Q: The target is a DUF2835 domain-containing protein from Alteromonadaceae.

Target sequence: MLSSYFFTLDVSYTECQSLYSGSFFDVVLVAENGTRVQVPINLLKQHINSRGIYGRFRLLTDQNHKAIAFERLR

Starting nanobody, numbered sequentially along the chain: EVQLVESGGGVVQPGGSLRLSCAASGFTLGENDDFWYRQAAGIERELIAAIYRSGSTNYVDSVKGRFTISRDNSENTMYLQMNSLRAEDTGLYYCATAKRVSPTLALLYWGQGTLVTVSS

Here is the predicted structure of the unmutated complex.
């Protein structure tokens, strides 16, 4: 069984610099429903550009709460 | 520098109790959401308990009623009281803290872990 979480993100490029300042494996995001969700940092980094991380995203997780996909919706 | 150091792990019989400690330095625990995770052999690291900035707590079903997370801001230390321990609770226990970089994003910092072995 898969679960979905939705995120509206607007993280500035300056705020994103912290993702590169150390050896981090995971981050915590706040979903649209307020749930705090742990996400592998590499899935998040794929969406960083010169404006930071901006848009609406969907995370798919399995029964063990392991991230399967993190995709921009728009 | 953010640092977390776990202690209190050991060998205990089924039905026994242990209290784990997580001493923090370089930041104030009460300013972040803080967590305990565990990792059994061959299994991915599992979140088991959370204590949020507000002081509210959350637990996975497998530990509800047996484990209690708490935080002492005056000592900058977080605890996990583990009662009624079972063999399946055996594993490496990590504390973690989520330091915010934005309203929707936090970086997760980990300790090195403390080993808990539940065996007869």
């Amino acid at each position: 069984m898969l679960s979905s979480y939705f995120f509206t993100l607007d993280v500035s490029y300056t705020e994103c610099q912290s993702l590169y300042s150390g050896s981090f494996f995971d981050v915590v995001l706040v979903a649209e429903n307020g749930t705090r969700v742990q996400v592998p940092i590499n899935l998040l980094k794929q969406h960083i550009n010169s404006r930071g991380i901006y848009g609406r995203f969907r995370l798919l997780t399995d029964q063990n709460h392991k991230a399967i996909a993190f995709e921009r919706l728009r | 520098e953010v640092q977390l150091v776990e202690s209190g792990g050991g060998v205990v019989q089924p039905g026994g109790s242990l209290r784990l400690s997580c001493a923090a330095s370089g930041f104030t625990l009460g300013e972040n959401d803080d967590f305990w995770y565990r990792q059994a052999a061959g299994i991915e690291r599992e979140l088991i308990a959370a204590i949020y900035r507000s002081g509210s707590t959350n637990y996975v079903d497998s530990v509800k009623g047996r484990f209690t997370i708490s935080r002492d801001n005056s000592e900058n230390t977080m605890y996990l009281q583990m009662n009624s321990l079972r063999a399946e609770d055996t594993g490496l226990y990590y504390c973690a803290t989520a330091k915010r970089v934005s309203p929707t994003l936090a970086l997760l910092y980990w300790g090195q872990g403390t080993l808990v072995t539940v065996s007869s």

All structures and effects on binding here are computed rather than measured.

What does L105F, in the binder's CDR3, do to the interaction?

A: It is predicted to loosen it, so the starting design remains the incumbent, the best so far. Binder L105 nestles among target V11, V27, L29 and L44. With phenylalanine, no reliable pose emerges; a rigid ring may fit this hydrophobic pocket poorly.

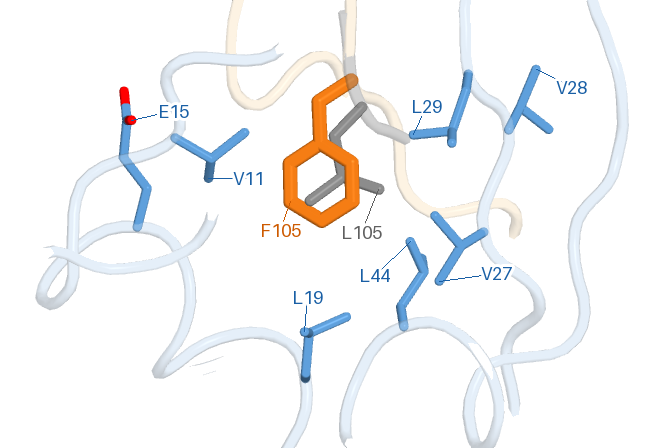
L105F near target V11, V27, L29 and L44, with the old side chain gray, the new one orange and target residues blue. Each close-up shows one of several predicted models, with close polar atoms joined by dashes; the discussion ignores those that don't recur across predictions.

Q: Does L105M gain or lose affinity?

A: It gains predicted affinity and becomes the incumbent. Methionine keeps target V11, V27 and L29 but gives up L44. Elsewhere, binder L107 picks up target F25 and V27, and binder Y109 picks up S23, while binder D33 and Y37 lose their polar links to target R36 and Q38. A flexible hydrophobic chain may let CDR3 settle more snugly.

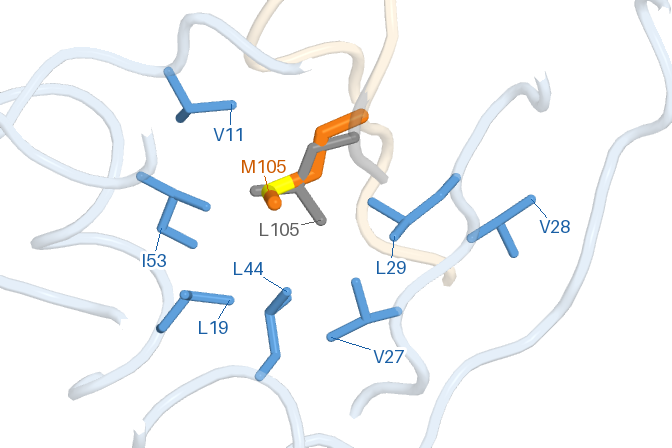
L105M among target V11, L19, V27, L29 and L44.

Q: How does V101N, also in CDR3, rank against the incumbent?

A: Far below it in predicted binding. The valine only grazes target E15 and S18, yet the asparagine mutant cannot be placed with confidence. A nonpolar residue may help shape the loop here, but such light contacts do not explain so large a loss.

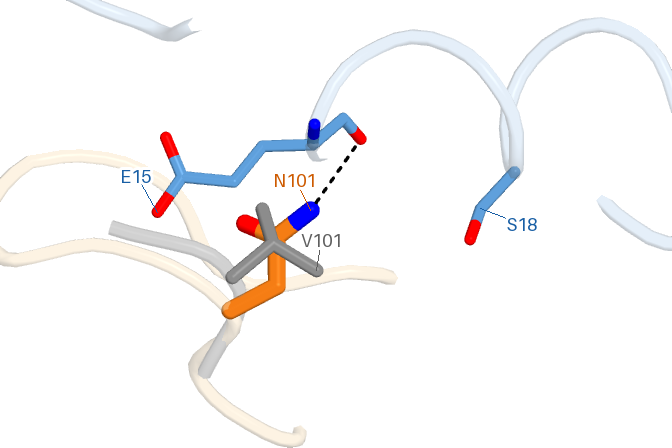
V101N beside target E15 and S18.

Q: What happens to the interaction with A106L?

A: It holds in the prediction, and the incumbent keeps alanine. This CDR3 position makes a backbone-to-backbone hydrogen bond with target V28. Leucine preserves that bond and adds packing against target V28 and R36, without a clear benefit.

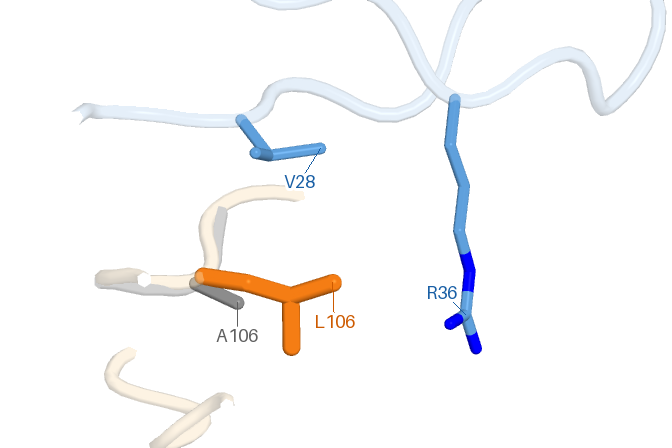
A106L beside target V28 and R36.

Q: Does G30S, in CDR1, change affinity?

A: Predicted affinity is conserved, and the substitution is not carried forward. Neither glycine nor serine makes lasting contact with the target, so the added hydroxyl has no evident partner there.

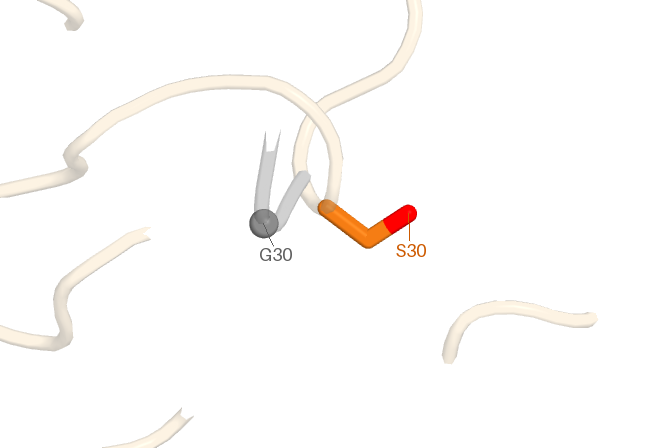
G30S, with no target residue near enough to draw.

Q: Where does the S102R mutant rank?

A: Far below the incumbent in modelled binding. Binder S102, in CDR3, rests against target V11, and arginine leaves no dependable pose. A long, charged side chain is probably hard to accommodate at the rim of the hydrophobic pocket.

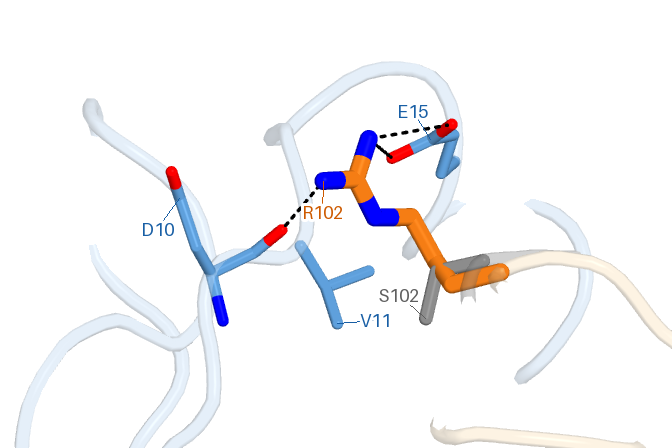
S102R near target D10, V11 and E15.

Q: What does A98L do to the interaction?

A: It is predicted to tighten it, and L98 joins M105 in the incumbent. The alanine, early in CDR3, has no persistent target contact in this background, whereas leucine just reaches target V28 and R36. It may fill a gap or support the loop, though these faint contacts leave the reason uncertain.

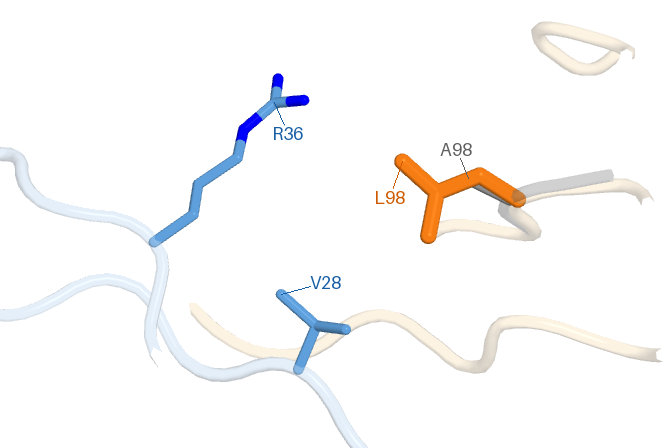
A98L beside target V28 and R36.

Q: Does T104M gain or lose affinity?

A: Neither, by the prediction, so threonine stays. The backbone hydrogen bond from this CDR3 position to target V30 survives. Methionine adds packing on target L9 and D10, and binder S102 meets target E15, but more contact does not translate into a better design.

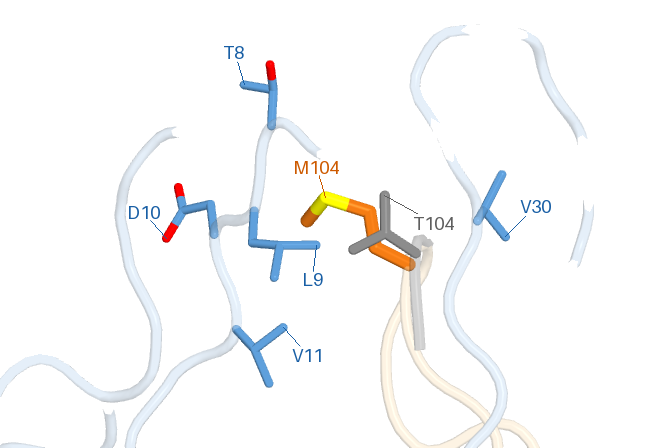
T104M near target T8, L9, D10, V11 and V30.

Q: How does a mutant with both L98I and V101A rank?

A: Far below the incumbent in predicted binding. Isoleucine loses the light touch of L98 on target V28 and R36, while alanine still brushes target E15 and S18, as valine does. Binder R100 also ceases to sit near the like-charged target R36, which should be a relief. These changes hardly account for the drop, and neither substitution can be blamed alone.

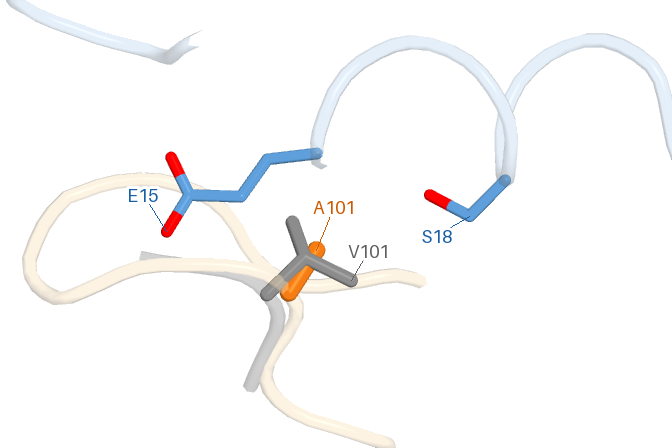
V101A, one of the paired substitutions, beside target E15 and S18.

Q: How does L98H affect the interaction?

A: It is expected to loosen it, and leucine stays. Histidine keeps a faint contact with target R36 but loses V28, although binder V101 now rests against target E15. A polar ring may suit the space beside target V28 less well than leucine's shape and nonpolar surface do.

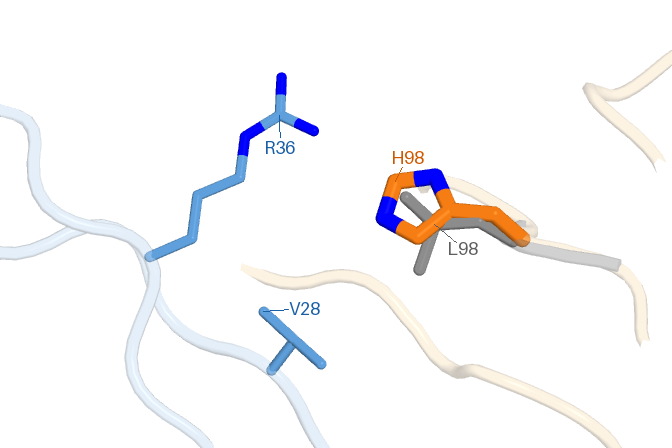
L98H beside target V28 and R36.

Q: Is affinity gained or lost with Y109H, at the end of CDR3?

A: Computed affinity is about the same, and tyrosine is retained. Tyrosine lies against target S23 and F25, histidine against F25 alone. Meanwhile binder L98, V101 and Q112 gain packing on target V28, E15 and F24, respectively. Either ring seems able to cover target F25.

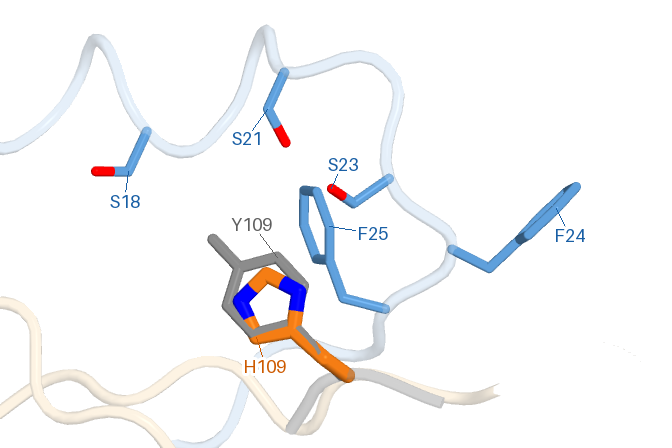
Y109H near target S23, F24 and F25.

Q: Where does M105Q stand against the incumbent?

A: Far below it in predicted binding. In the incumbent, M105 is surrounded by target V11, L19, V27 and L29; with glutamine, the binder has no convincing placement. The two side chains are similar in length and flexibility, so the likely problem is burying an amide where nonpolar neighbours cannot satisfy its hydrogen bonds.

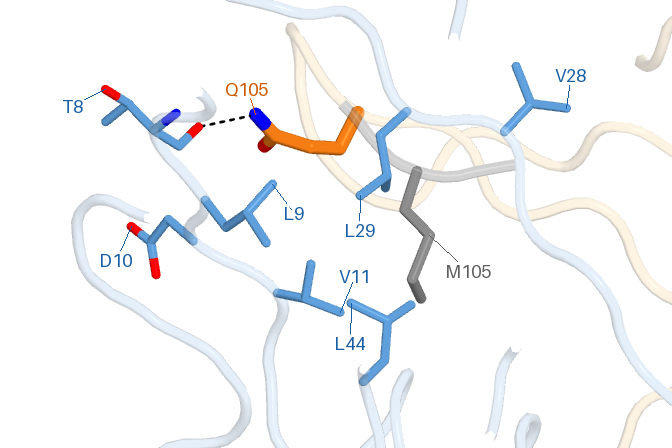
M105Q near target L9, V11, L29 and L44.

Q: What does L107N do to the interaction?

A: It is predicted to loosen it greatly. Binder L107, in CDR3, sits against target S18, F25 and V27, and the asparagine mutant yields no trustworthy pose. A shorter, polar side chain is probably a poor match for this largely hydrophobic patch.

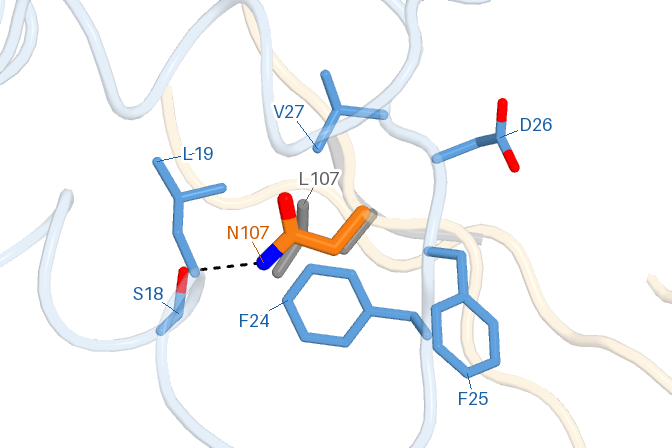
L107N near target S18, L19, F25 and V27.

Q: And does L107F gain or lose affinity?

A: It loses predicted affinity, though less severely than L107N. Phenylalanine keeps target S18, F25 and V27 and reaches L19, while binder L98 gains packing on target V28. However, binder M105 loses its own contact with target L19. The larger ring may be crowding its neighbour, and the incumbent keeps leucine.

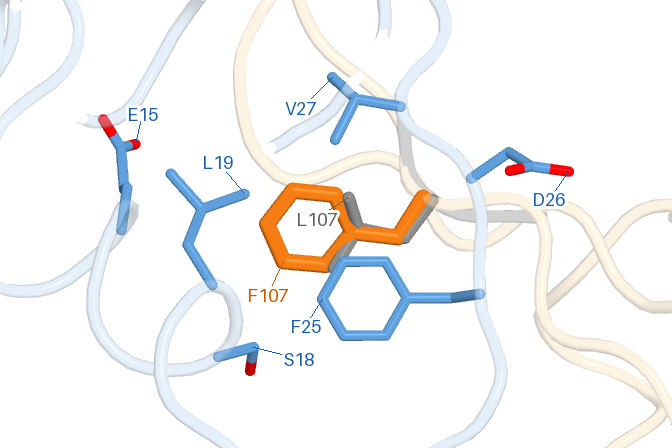
L107F near target S18, L19, F25 and V27.

Q: How does N32G, in CDR1, rank?

A: Level with the incumbent in predicted binding, and it is not adopted. Neither residue engages the target consistently, which fits a side chain that can be removed at little cost.

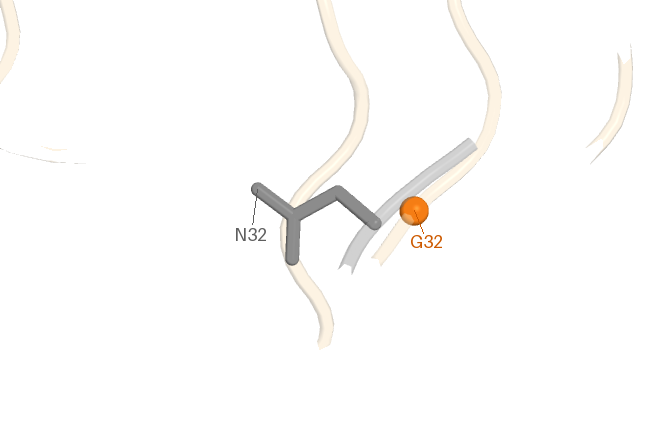
N32G, with no target residue within drawing range.

Q: What do R100Y and A106L together do to the interaction?

A: They are predicted to tighten it, and both CDR3 substitutions enter the incumbent. Binder R100 holds a positive charge near target R36; tyrosine replaces that likely repulsion with a hydrogen bond. Binder L106 keeps the backbone bond to target V28 and also packs against it. In the framework, binder E1 gains a hydrogen bond to the backbone of target G22, and binder Q112 meets target F24.

Since A106L alone makes little difference, R100Y is a plausible source of the gain. That comparison comes from a design without L98, however, and R100Y is not seen alone, so the substitutions may depend on each other.

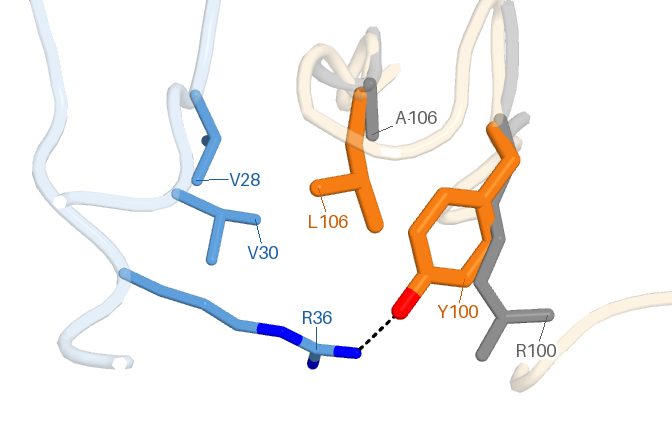
R100Y and A106L near target V28, V30 and R36.

Q: Does V101R combined with L108W gain or lose affinity?

A: The pair loses predicted affinity and is set aside. Binder V101 leans on target E15, whereas arginine lies against S18, with no salt bridge to the glutamate. Binder L108, in CDR3, makes a backbone hydrogen bond to target D26; tryptophan loses it and only skims target F24, V28 and Q38.

Binder E1 also lets go of target G22 and S23. A salt bridge from binder D33 to target R36 does not compensate, nor does packing of binder L98 and T104 on target V28 and V30. Disturbed backbone pairing may contribute, but the two substitutions' effects cannot be separated.

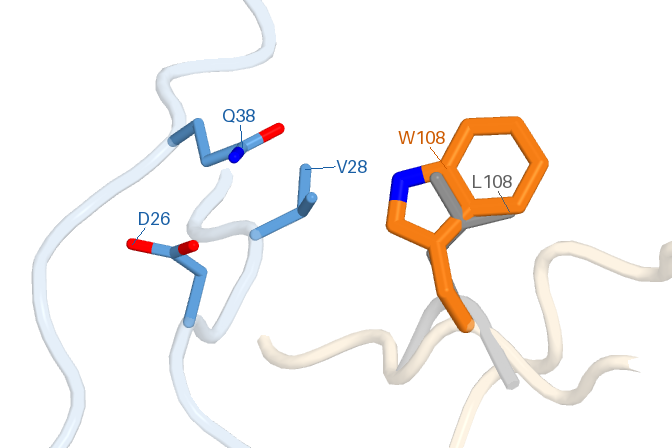
L108W, one of the paired substitutions, near target D26, V28 and Q38.

Q: What is the effect of L106W on the interaction?

A: It loosens in the prediction, so leucine stays. Tryptophan retains the backbone bond to target V28 but loses leucine's packing on that residue, and binder E1 loses its contacts with target G22 and S23. With alanine and leucine both accommodated here, the indole may simply be too bulky.

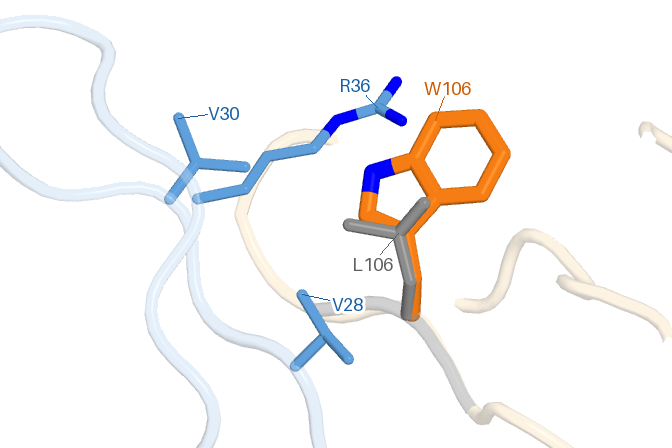
L106W near target V28, V30 and R36.

Q: How does L107H rank against the incumbent?

A: Far below it in predicted binding. Leucine's fit against target S18, F25 and V27 gives way to an uncertain pose. Histidine and asparagine both fare worse against their incumbents than phenylalanine does, suggesting that polarity costs more here than extra bulk.

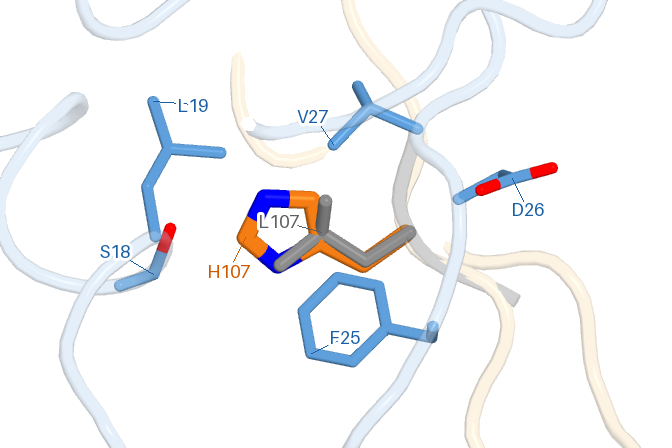
L107H near target S18, L19, F25 and V27.

Q: Which design is best overall?

A: The one carrying A98L, R100Y, M105 from L105M, and A106L. It ranks far above the start in predicted binding, and its interface is modelled with moderate confidence.

Its sequence: EVQLVESGGGVVQPGGSLRLSCAASGFTLGENDDFWYRQAAGIERELIAAIYRSGSTNYVDSVKGRFTISRDNSENTMYLQMNSLRAEDTGLYYCATLKYVSPTMLLLYWGQGTLVTVSS

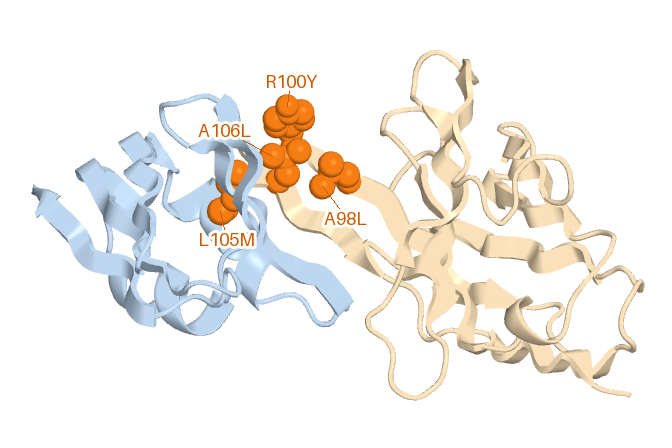
The whole final complex, with the target pale blue, the binder pale orange and side chains that differ from the start as orange spheres.

Q: What does this target want from a binder?

A: The predictions favor a CDR3 that runs alongside a target strand, with the backbones of binder T104, L106 and L108 bonded to target V30, V28 and D26. Framework W110 continues the pairing at target F24, and the binder's N-terminus touches the loop around target G22 and S23.

The clearest side-chain preferences are hydrophobic: methionine at binder 105 for the pocket of target V11, L19, V27 and L29, and leucine at binder 107 against target S18, F25 and V27. Near target V28 and R36, the favored combination is leucine at binder 98 and 106 with an uncharged, hydrogen-bonding tyrosine at 100. Valine at binder 101 and the small serine at 102 are worth keeping, while positions 30, 32, 104 and 109 tolerate the substitutions tried.

The predictions argue against polar residues at binder 105 and 107, asparagine at 101, arginine at 102, histidine at 98, and large aromatic rings at 105 through 107.